Substitutions in a nanobody against MAGUK p55 subfamily member 2

The target is the guanylate kinase-like domain of human MAGUK p55 subfamily member 2.

Target sequence: RKTLVLIGAQGVGRRSLKNKLIMWDPDRYGTTVPYTSRRPKDSEREGQGYSFVSRGEMEADVRAGRYLEHGEYEGNLYGTRIDSIRGVVAAGKVCVLDVNPQAVKVLRTAEFVPYVVFIEAPDFETLRAMNRAALESGISTKQLTEADLRRTVEESSRIQRGYGHYFDLCLVNSNLERTFRELQTAME

Starting nanobody, numbered sequentially rather than by an antibody scheme: QLQLVESGGGLVQAGGSMRLSCAASGSSITEMTGWHRQAPGKQRELVAAIEDDGAFYDDSVKGRFTISRDNTKNTVYLQMNSLKVEDTAVYYCARLVRGPEIEVYWGQGTQVTVSS

Structure prediction before any mutation:
Amino acid sequence: RKTLVLIGAQGVGRRSLKNKLIMWDPDRYGTTVPYTSRRPKDSEREGQGYSFVSRGEMEADVRAGRYLEHGEYEGNLYGTRIDSIRGVVAAGKVCVLDVNPQAVKVLRTAEFVPYVVFIEAPDFETLRAMNRAALESGISTKQLTEADLRRTVEESSRIQRGYGHYFDLCLVNSNLERTFRELQTAME
Amino acid sequence: QLQLVESGGGLVQAGGSMRLSCAASGSSITEMTGWHRQAPGKQRELVAAIEDDGAFYDDSVKGRFTISRDNTKNTVYLQMNSLKVEDTAVYYCARLVRGPEIEVYWGQGTQVTVSS
Repeated sequence: RKTLVLIGAQGVGRRSLKNKLIMWDPDRYGTTVPYTSRRPKDSEREGQGYSFVSRGEMEADVRAGRYLEHGEYEGNLYGTRIDSIRGVVAAGKVCVLDVNPQAVKVLRTAEFVPYVVFIEAPDFETLRAMNRAALESGISTKQLTEADLRRTVEESSRIQRGYGHYFDLCLVNSNLERTFRELQTAME
Repeated sequence: QLQLVESGGGLVQAGGSMRLSCAASGSSITEMTGWHRQAPGKQRELVAAIEDDGAFYDDSVKGRFTISRDNTKNTVYLQMNSLKVEDTAVYYCARLVRGPEIEVYWGQGTQVTVSS
């Protein structure tokens, strides 16, 4: 498989799992940097986490089908270029992607050969307990509201119902360390 | 350009403690900082990692090692307690950075030797 696609609701831990895989085996795993038409902020220097391009250039590339996914937020375009994925694969690495479920259809080609892993939210009670434990231990400083947690659970259910036929593996993230180990085992 | 400098290694008796430091120079968006180790004749392995929403530990060190950071010094620490001979290795600091590309930067390594 040339790409590893992590599908799941916002807040379910996909970014952390992606980063853990890359840190665990950086010779094997890589990922992409998104593109934006937003102007760089003064605090955004080398190491800023975006590739900055003009809006006109980005709009033309979107029309030419060069983006895996794209959207607009606060008057600025954001997206993941397909060529960025090709770059990681050409370097001999598995490209790890935490994209929206709609992008799976675009990736299902002989070029990218996706392995699709659904990261399922646990039930609300479990998710709340996880958030509380992370705060009390000092590991996390961000307190999520009950509305945030409920939204994650609801979004997770919608994704599973709408896209479950694409999933090669489903992992319920009730413990991030355990989920990461399950993911590692699946990739061996 | 980001540079990582490890310090704190050396010789320690089994059961002892040691603290490794990884100081970073340069400005970058860091996604995660980790400690890897490589024992003689073995593959390099991830020992511990820290990010904004938590820390991760390999089973062989869980409960004995603690990773932490001091943002004011741009430094990450690995506190190693109850050291065993099996912990003998070169310890490498690694930093996952979000720049124009996603990159992992490595330090030069620091030797930790645990004597019986």

Every structure here is computed, and every effect on binding is a prediction drawn from the modelled interface, not a measurement.

1. The binder's E31, in CDR1, forms a salt bridge with target R15 and a hydrogen bond with N19, while its I102, in CDR3, rests on target T31 and V33. Is binding tighter, looser or the same with E31→R + I102→L? Prediction: Looser. The new arginine sits near the target's positive R15 and K18, and the leucine keeps T31 but loses V33. Turning attraction into repulsion is the likely cost, though either substitution could contribute.

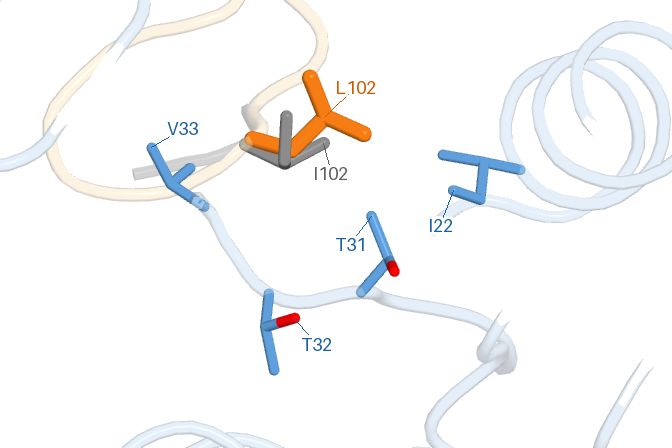
I102→L beside target I22, T31, T32 and V33, with the old side chain gray, the new one orange and target residues blue. In every panel, a dashed line is a polar contact in that particular model; the text follows the consensus of the predictions, so the two can differ.

2. Binder D53, in CDR2, only grazes target I139 and S140, and binder E101, in CDR3, grazes target V33. Should D53→V + E101→D go into affinity maturation? Prediction: Optional; binding seems unaffected. Both replacements make only glancing contacts, which may be why they matter so little. The starting nanobody remains the parent sequence.

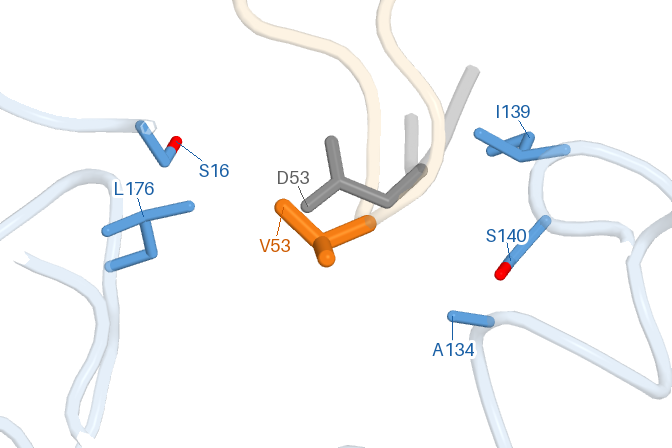
D53→V with target S16, A134, I139, S140 and L176.

3. Binder E31 pairs with target R15 and N19, while G99 in CDR3 skims target V33 and G47 to G49. How does E31→L + G99→D stack up against the parent sequence? Prediction: Behind it. The leucine gives up both polar bonds and merely brushes N19, and the aspartate finds no lasting partner. The lost bonds may be responsible, or the loop may need the flexibility of glycine.

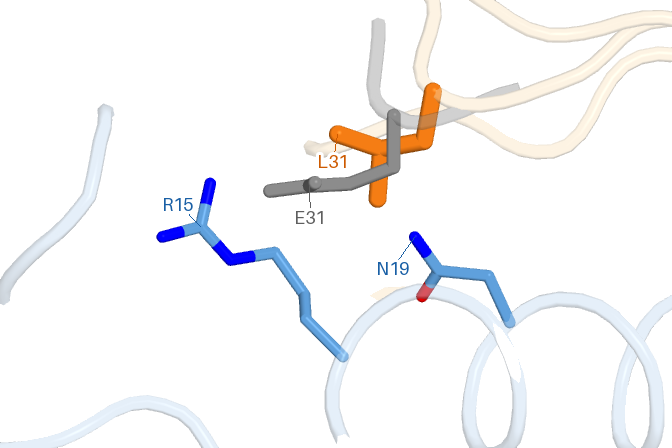
E31→L with target R15 and N19.

4. In CDR2, G54 hardly reaches target I139, and F56 lies against target K20, E177 and F180; binder E31 still holds target R15 and N19. Does E31→L + G54→I + F56→M hurt binding? Prediction: No, it helps, and this design becomes the parent sequence. The isoleucine settles against I139, the methionine keeps K20 and F180, and the leucine again only brushes N19. Since E31→L also appears in design 3, the gain plausibly comes from CDR2 and its new hydrophobic contact, though no substitution is tested alone.

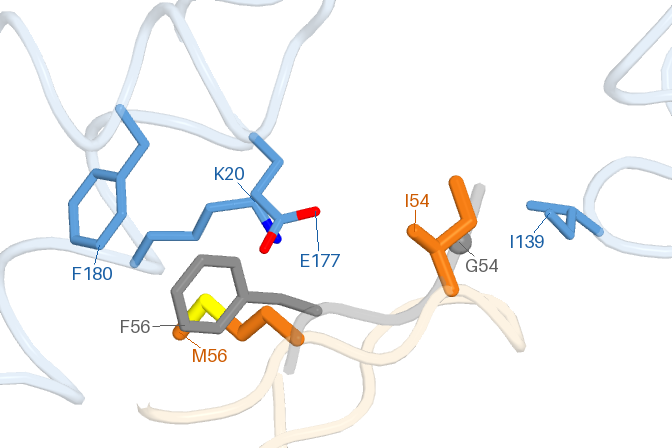
F56→M and G54→I with target K20, I139, E177 and F180.

5. In CDR3, P100 sits against target G47, and E101 lightly touches target V33. Would P100→R + E101→L make the binder better? Prediction: Probably, yes, and both are carried forward. The arginine only skims target V33, E46 and G47, and the leucine stays at the edge of V33. These contacts do not explain the gain; a change in loop shape or charge is one possibility.

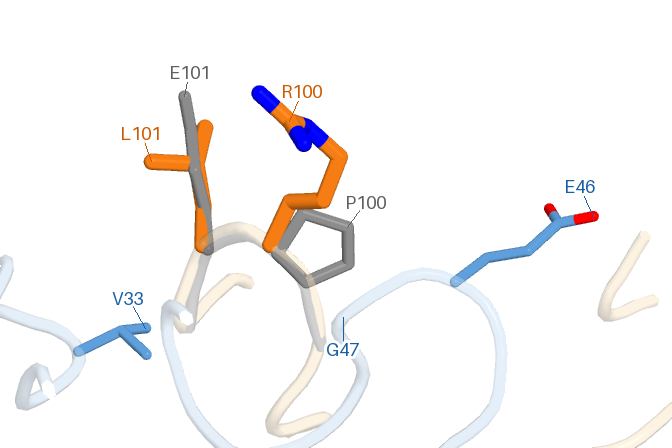
P100→R and E101→L with target V33, E46 and G47.

6. In this parent sequence, binder L31 leans on target N19, and binder G99 skims target V33 and G47 to Y50. What is the verdict on L31→Q + G99→Y: tighter, looser or the same? Prediction: Far looser. The glutamine scarcely reaches N19, although the tyrosine lies against target E46 and G47 and hydrogen-bonds to E46 and the G49 backbone. Added contacts evidently guarantee nothing. Losing the leucine, the flexible glycine or both may outweigh them.

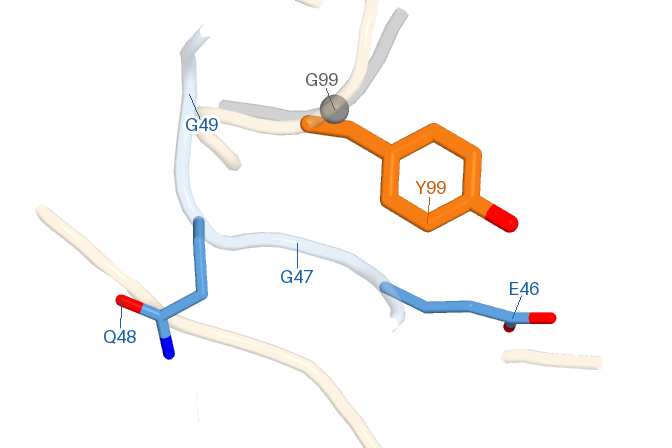
G99→Y with target E46, G47, Q48 and G49.

7. Binder T33, in CDR1, has marginal contact with target M23, as binder L101 does with target V33. Does T33→S + L101→E belong in affinity maturation? Prediction: Optional; binding appears unaffected, and the parent sequence stays. Both new residues remain marginal. Restoring glutamate at 101 has no evident cost, which suggests that P100→R matters more in design 5.

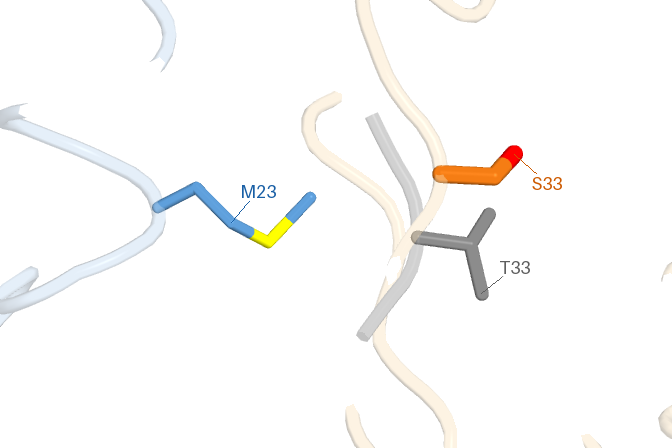
T33→S with target M23.

8. S28 in CDR1 has no steady partner, whereas E51 in CDR2 forms a salt bridge with target R15 and hydrogen bonds with S16 and N19. Where does S28→G + E51→M stand against the parent sequence? Prediction: Roughly level, so it is not adopted. The methionine lies against those same target residues, and the glycine makes a backbone hydrogen bond with target G47. These new contacts may offset the lost polar bonds.

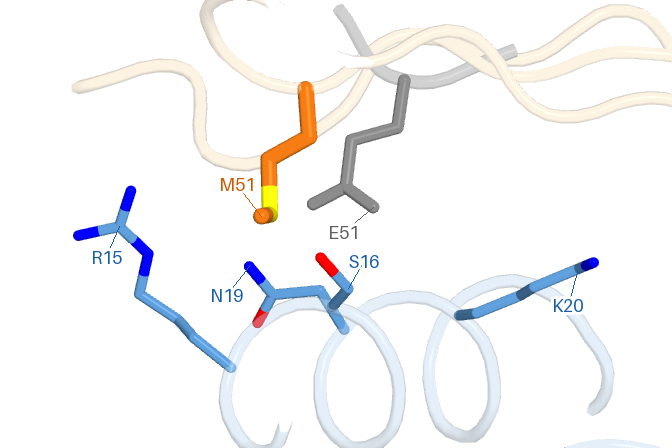
E51→M with target R15, S16, N19 and K20.

9. Binder T33 and G34 in CDR1 just reach target M23, while binder M56 rests on target K20 and F180. Does T33→M + G34→M + M56→L hurt binding? Prediction: Yes, severely. The binder can no longer be placed reliably on the target, so there are no new contacts to interpret. Long side chains replacing small ones could crowd M23 or disturb the nanobody's fold, and the branched leucine may also fit poorly.

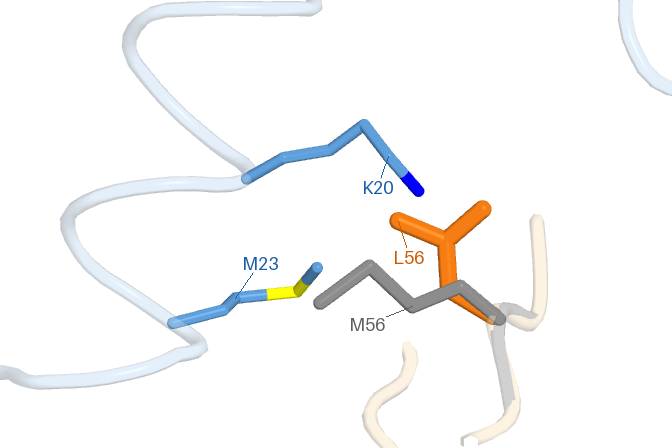
M56→L with target K20 and M23, the old binder laid onto the new pose.

10. I29 in CDR1 contacts target Q48; in CDR3, A94 sits on target M23 and R100 skims target V33, E46 and G47. Would I29→S + A94→W + R100→K improve the binder? Prediction: Probably not; it looks worse. The serine only grazes Q48 and its neighbours, the lysine has no steady contact, and the tryptophan covers target M23 and P26. The binder shifts, and its framework residues H36 and L46 lose interactions with M23. The bulky tryptophan is a plausible cause, although it is not isolated.

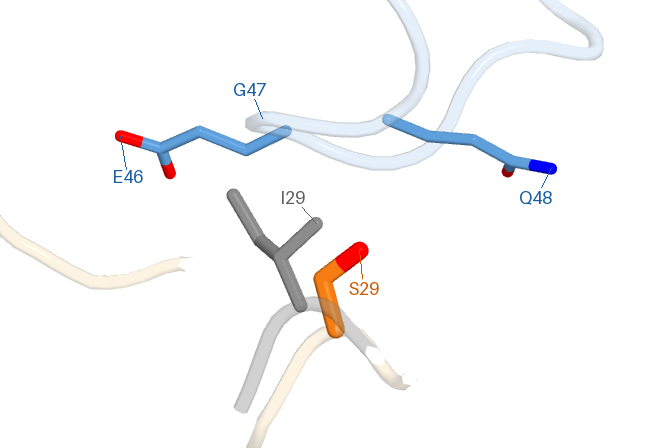
I29→S with target E46, G47 and Q48, the old binder laid onto the new pose.

11. Binder S28 lacks a steady partner, and binder I102 rests on target T31 and V33. Is binding tighter, looser or the same with S28→G + I102→V? Prediction: Slightly tighter, making this the parent sequence. The glycine brushes target G47 and Q48, and the valine keeps T31. Elsewhere, binder I29, L46 and M56 gain contacts with target G49, K20 and L176, respectively, while other contacts lapse. A subtle resettling of the interface may account for the small gain.

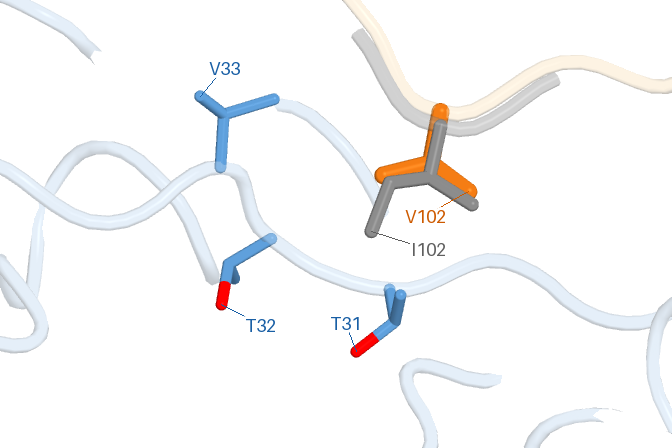
I102→V with target T31, T32 and V33.

12. Binder L31 now only brushes target N19, and binder V102 sits on target T31. Should L31→N + V102→I go into affinity maturation? Prediction: No; it seems to undermine binding badly. The new residues make much the same contacts, but binder E51 loses its salt bridge with target R15. Isoleucine at 102 is well tolerated in earlier designs, so suspicion falls on the asparagine. Design 6 also puts an amide at 31 and falls sharply, though the local contacts do not explain such a large effect.

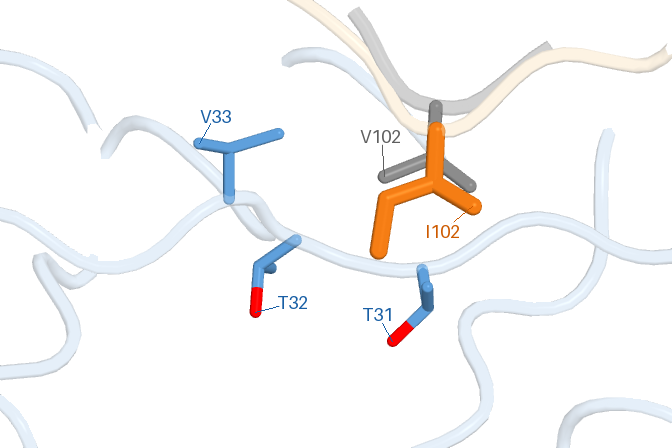
V102→I with target T31, T32 and V33.

13. Binder D53 hydrogen-bonds to target T141, and binder M56 contacts target K20 and L176. R98 in CDR3 lies across target V33, P34 and G49, bonding to the G49 backbone. How does D53→N + M56→W + R98→Y compare with the parent sequence? Prediction: Behind it. The asparagine trades T141 for target I139, and the tryptophan meets target K20, E177 and F180. The tyrosine keeps a backbone bond to G49 and adds a hydrogen bond to target K18. However, binder I29, L46 and V104 all lose contacts, so the large rings may be unseating other parts of the interface.

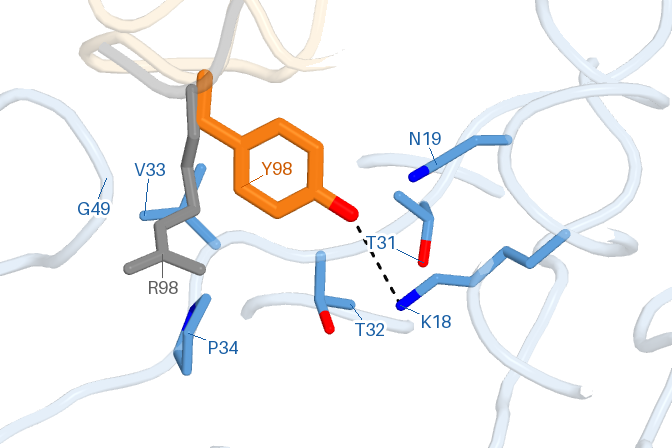
R98→Y with target K18, N19, T31, T32, V33, P34 and G49.

14. S27 in CDR1 hydrogen-bonds to the backbone of target G47, binder D53 bonds to target T141, and binder R98 spans target V33, P34 and G49. Does S27→L + D53→H + R98→L hurt binding? Prediction: No, binding is essentially unchanged, and the parent sequence stays. Binder L27 meets target R45, H53 meets target G138 and I139, and L98 keeps V33 and G49. Close packing apparently makes up for the lost hydrogen bonds, and arginine's charge seems dispensable at 98.

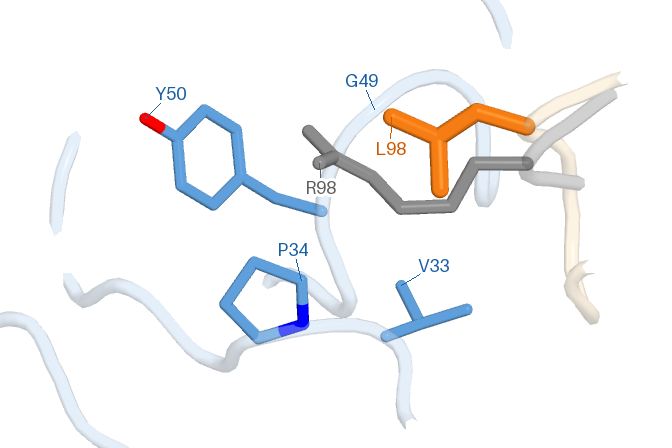
R98→L with target V33, P34, G49 and Y50.

15. Binder D53 bonds to target T141, while binder L101 just reaches target V33. Would D53→V + L101→F make a better binder? Prediction: Probably not; it looks unchanged and is not kept. The valine exchanges the hydrogen bond for hydrophobic contact with target I139, perhaps an even trade. The phenylalanine, despite its size, still only grazes V33.

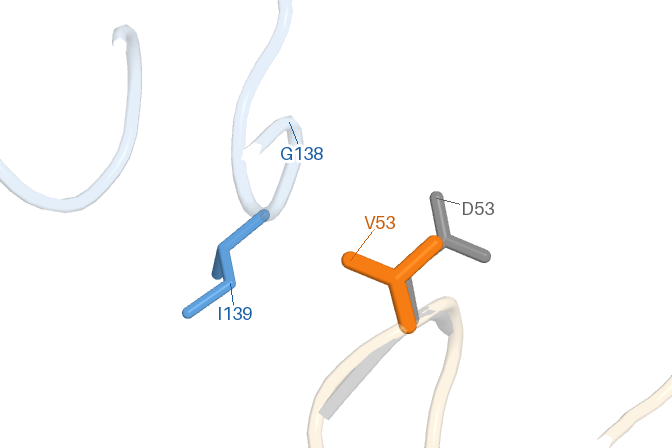
D53→V with target G138 and I139, the old binder laid onto the new pose.

The best overall is design 11, which carries S28→G + E31→L + G54→I + F56→M + P100→R + E101→L + I102→V. Its interface is modelled with confidence, and it is predicted to bind far better than the starting nanobody.

Final sequence: QLQLVESGGGLVQAGGSMRLSCAASGSGITLMTGWHRQAPGKQRELVAAIEDDIAMYDDSVKGRFTISRDNTKNTVYLQMNSLKVEDTAVYYCARLVRGRLVEVYWGQGTQVTVSS

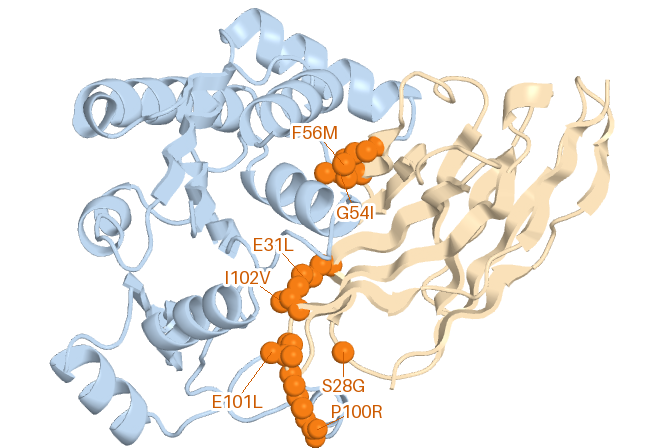
The final complex, with the target pale blue, the binder pale orange and side chains that differ from the start as orange spheres.

What, then, does this target want? In the modelled complex, binder M32, H36, L46, L96 and V104 gather around the target helix spanning N19 to W24, mostly through nonpolar contact, and binder D59 pairs with target R181. None of these positions is varied, so their importance is inferred from structure alone.

Around that core, the predictions favor hydrophobic isoleucine at binder position 54 against target I139, flexible methionine at 56 against target K20 and L176, and compact valine at 102 against target T31. They also favor keeping leucine at 31, glycine at 99 and arginine at 100, although all these preferences come from combined substitutions. Binder positions 27, 51, 53 and 98 appear able to trade polar bonds for packing, and 101 accepts varied side chains.

The predictions argue against a positive charge or an amide at binder position 31, added bulk at 33, 34 and 94 near target M23, and large rings introduced together at 56 and 98.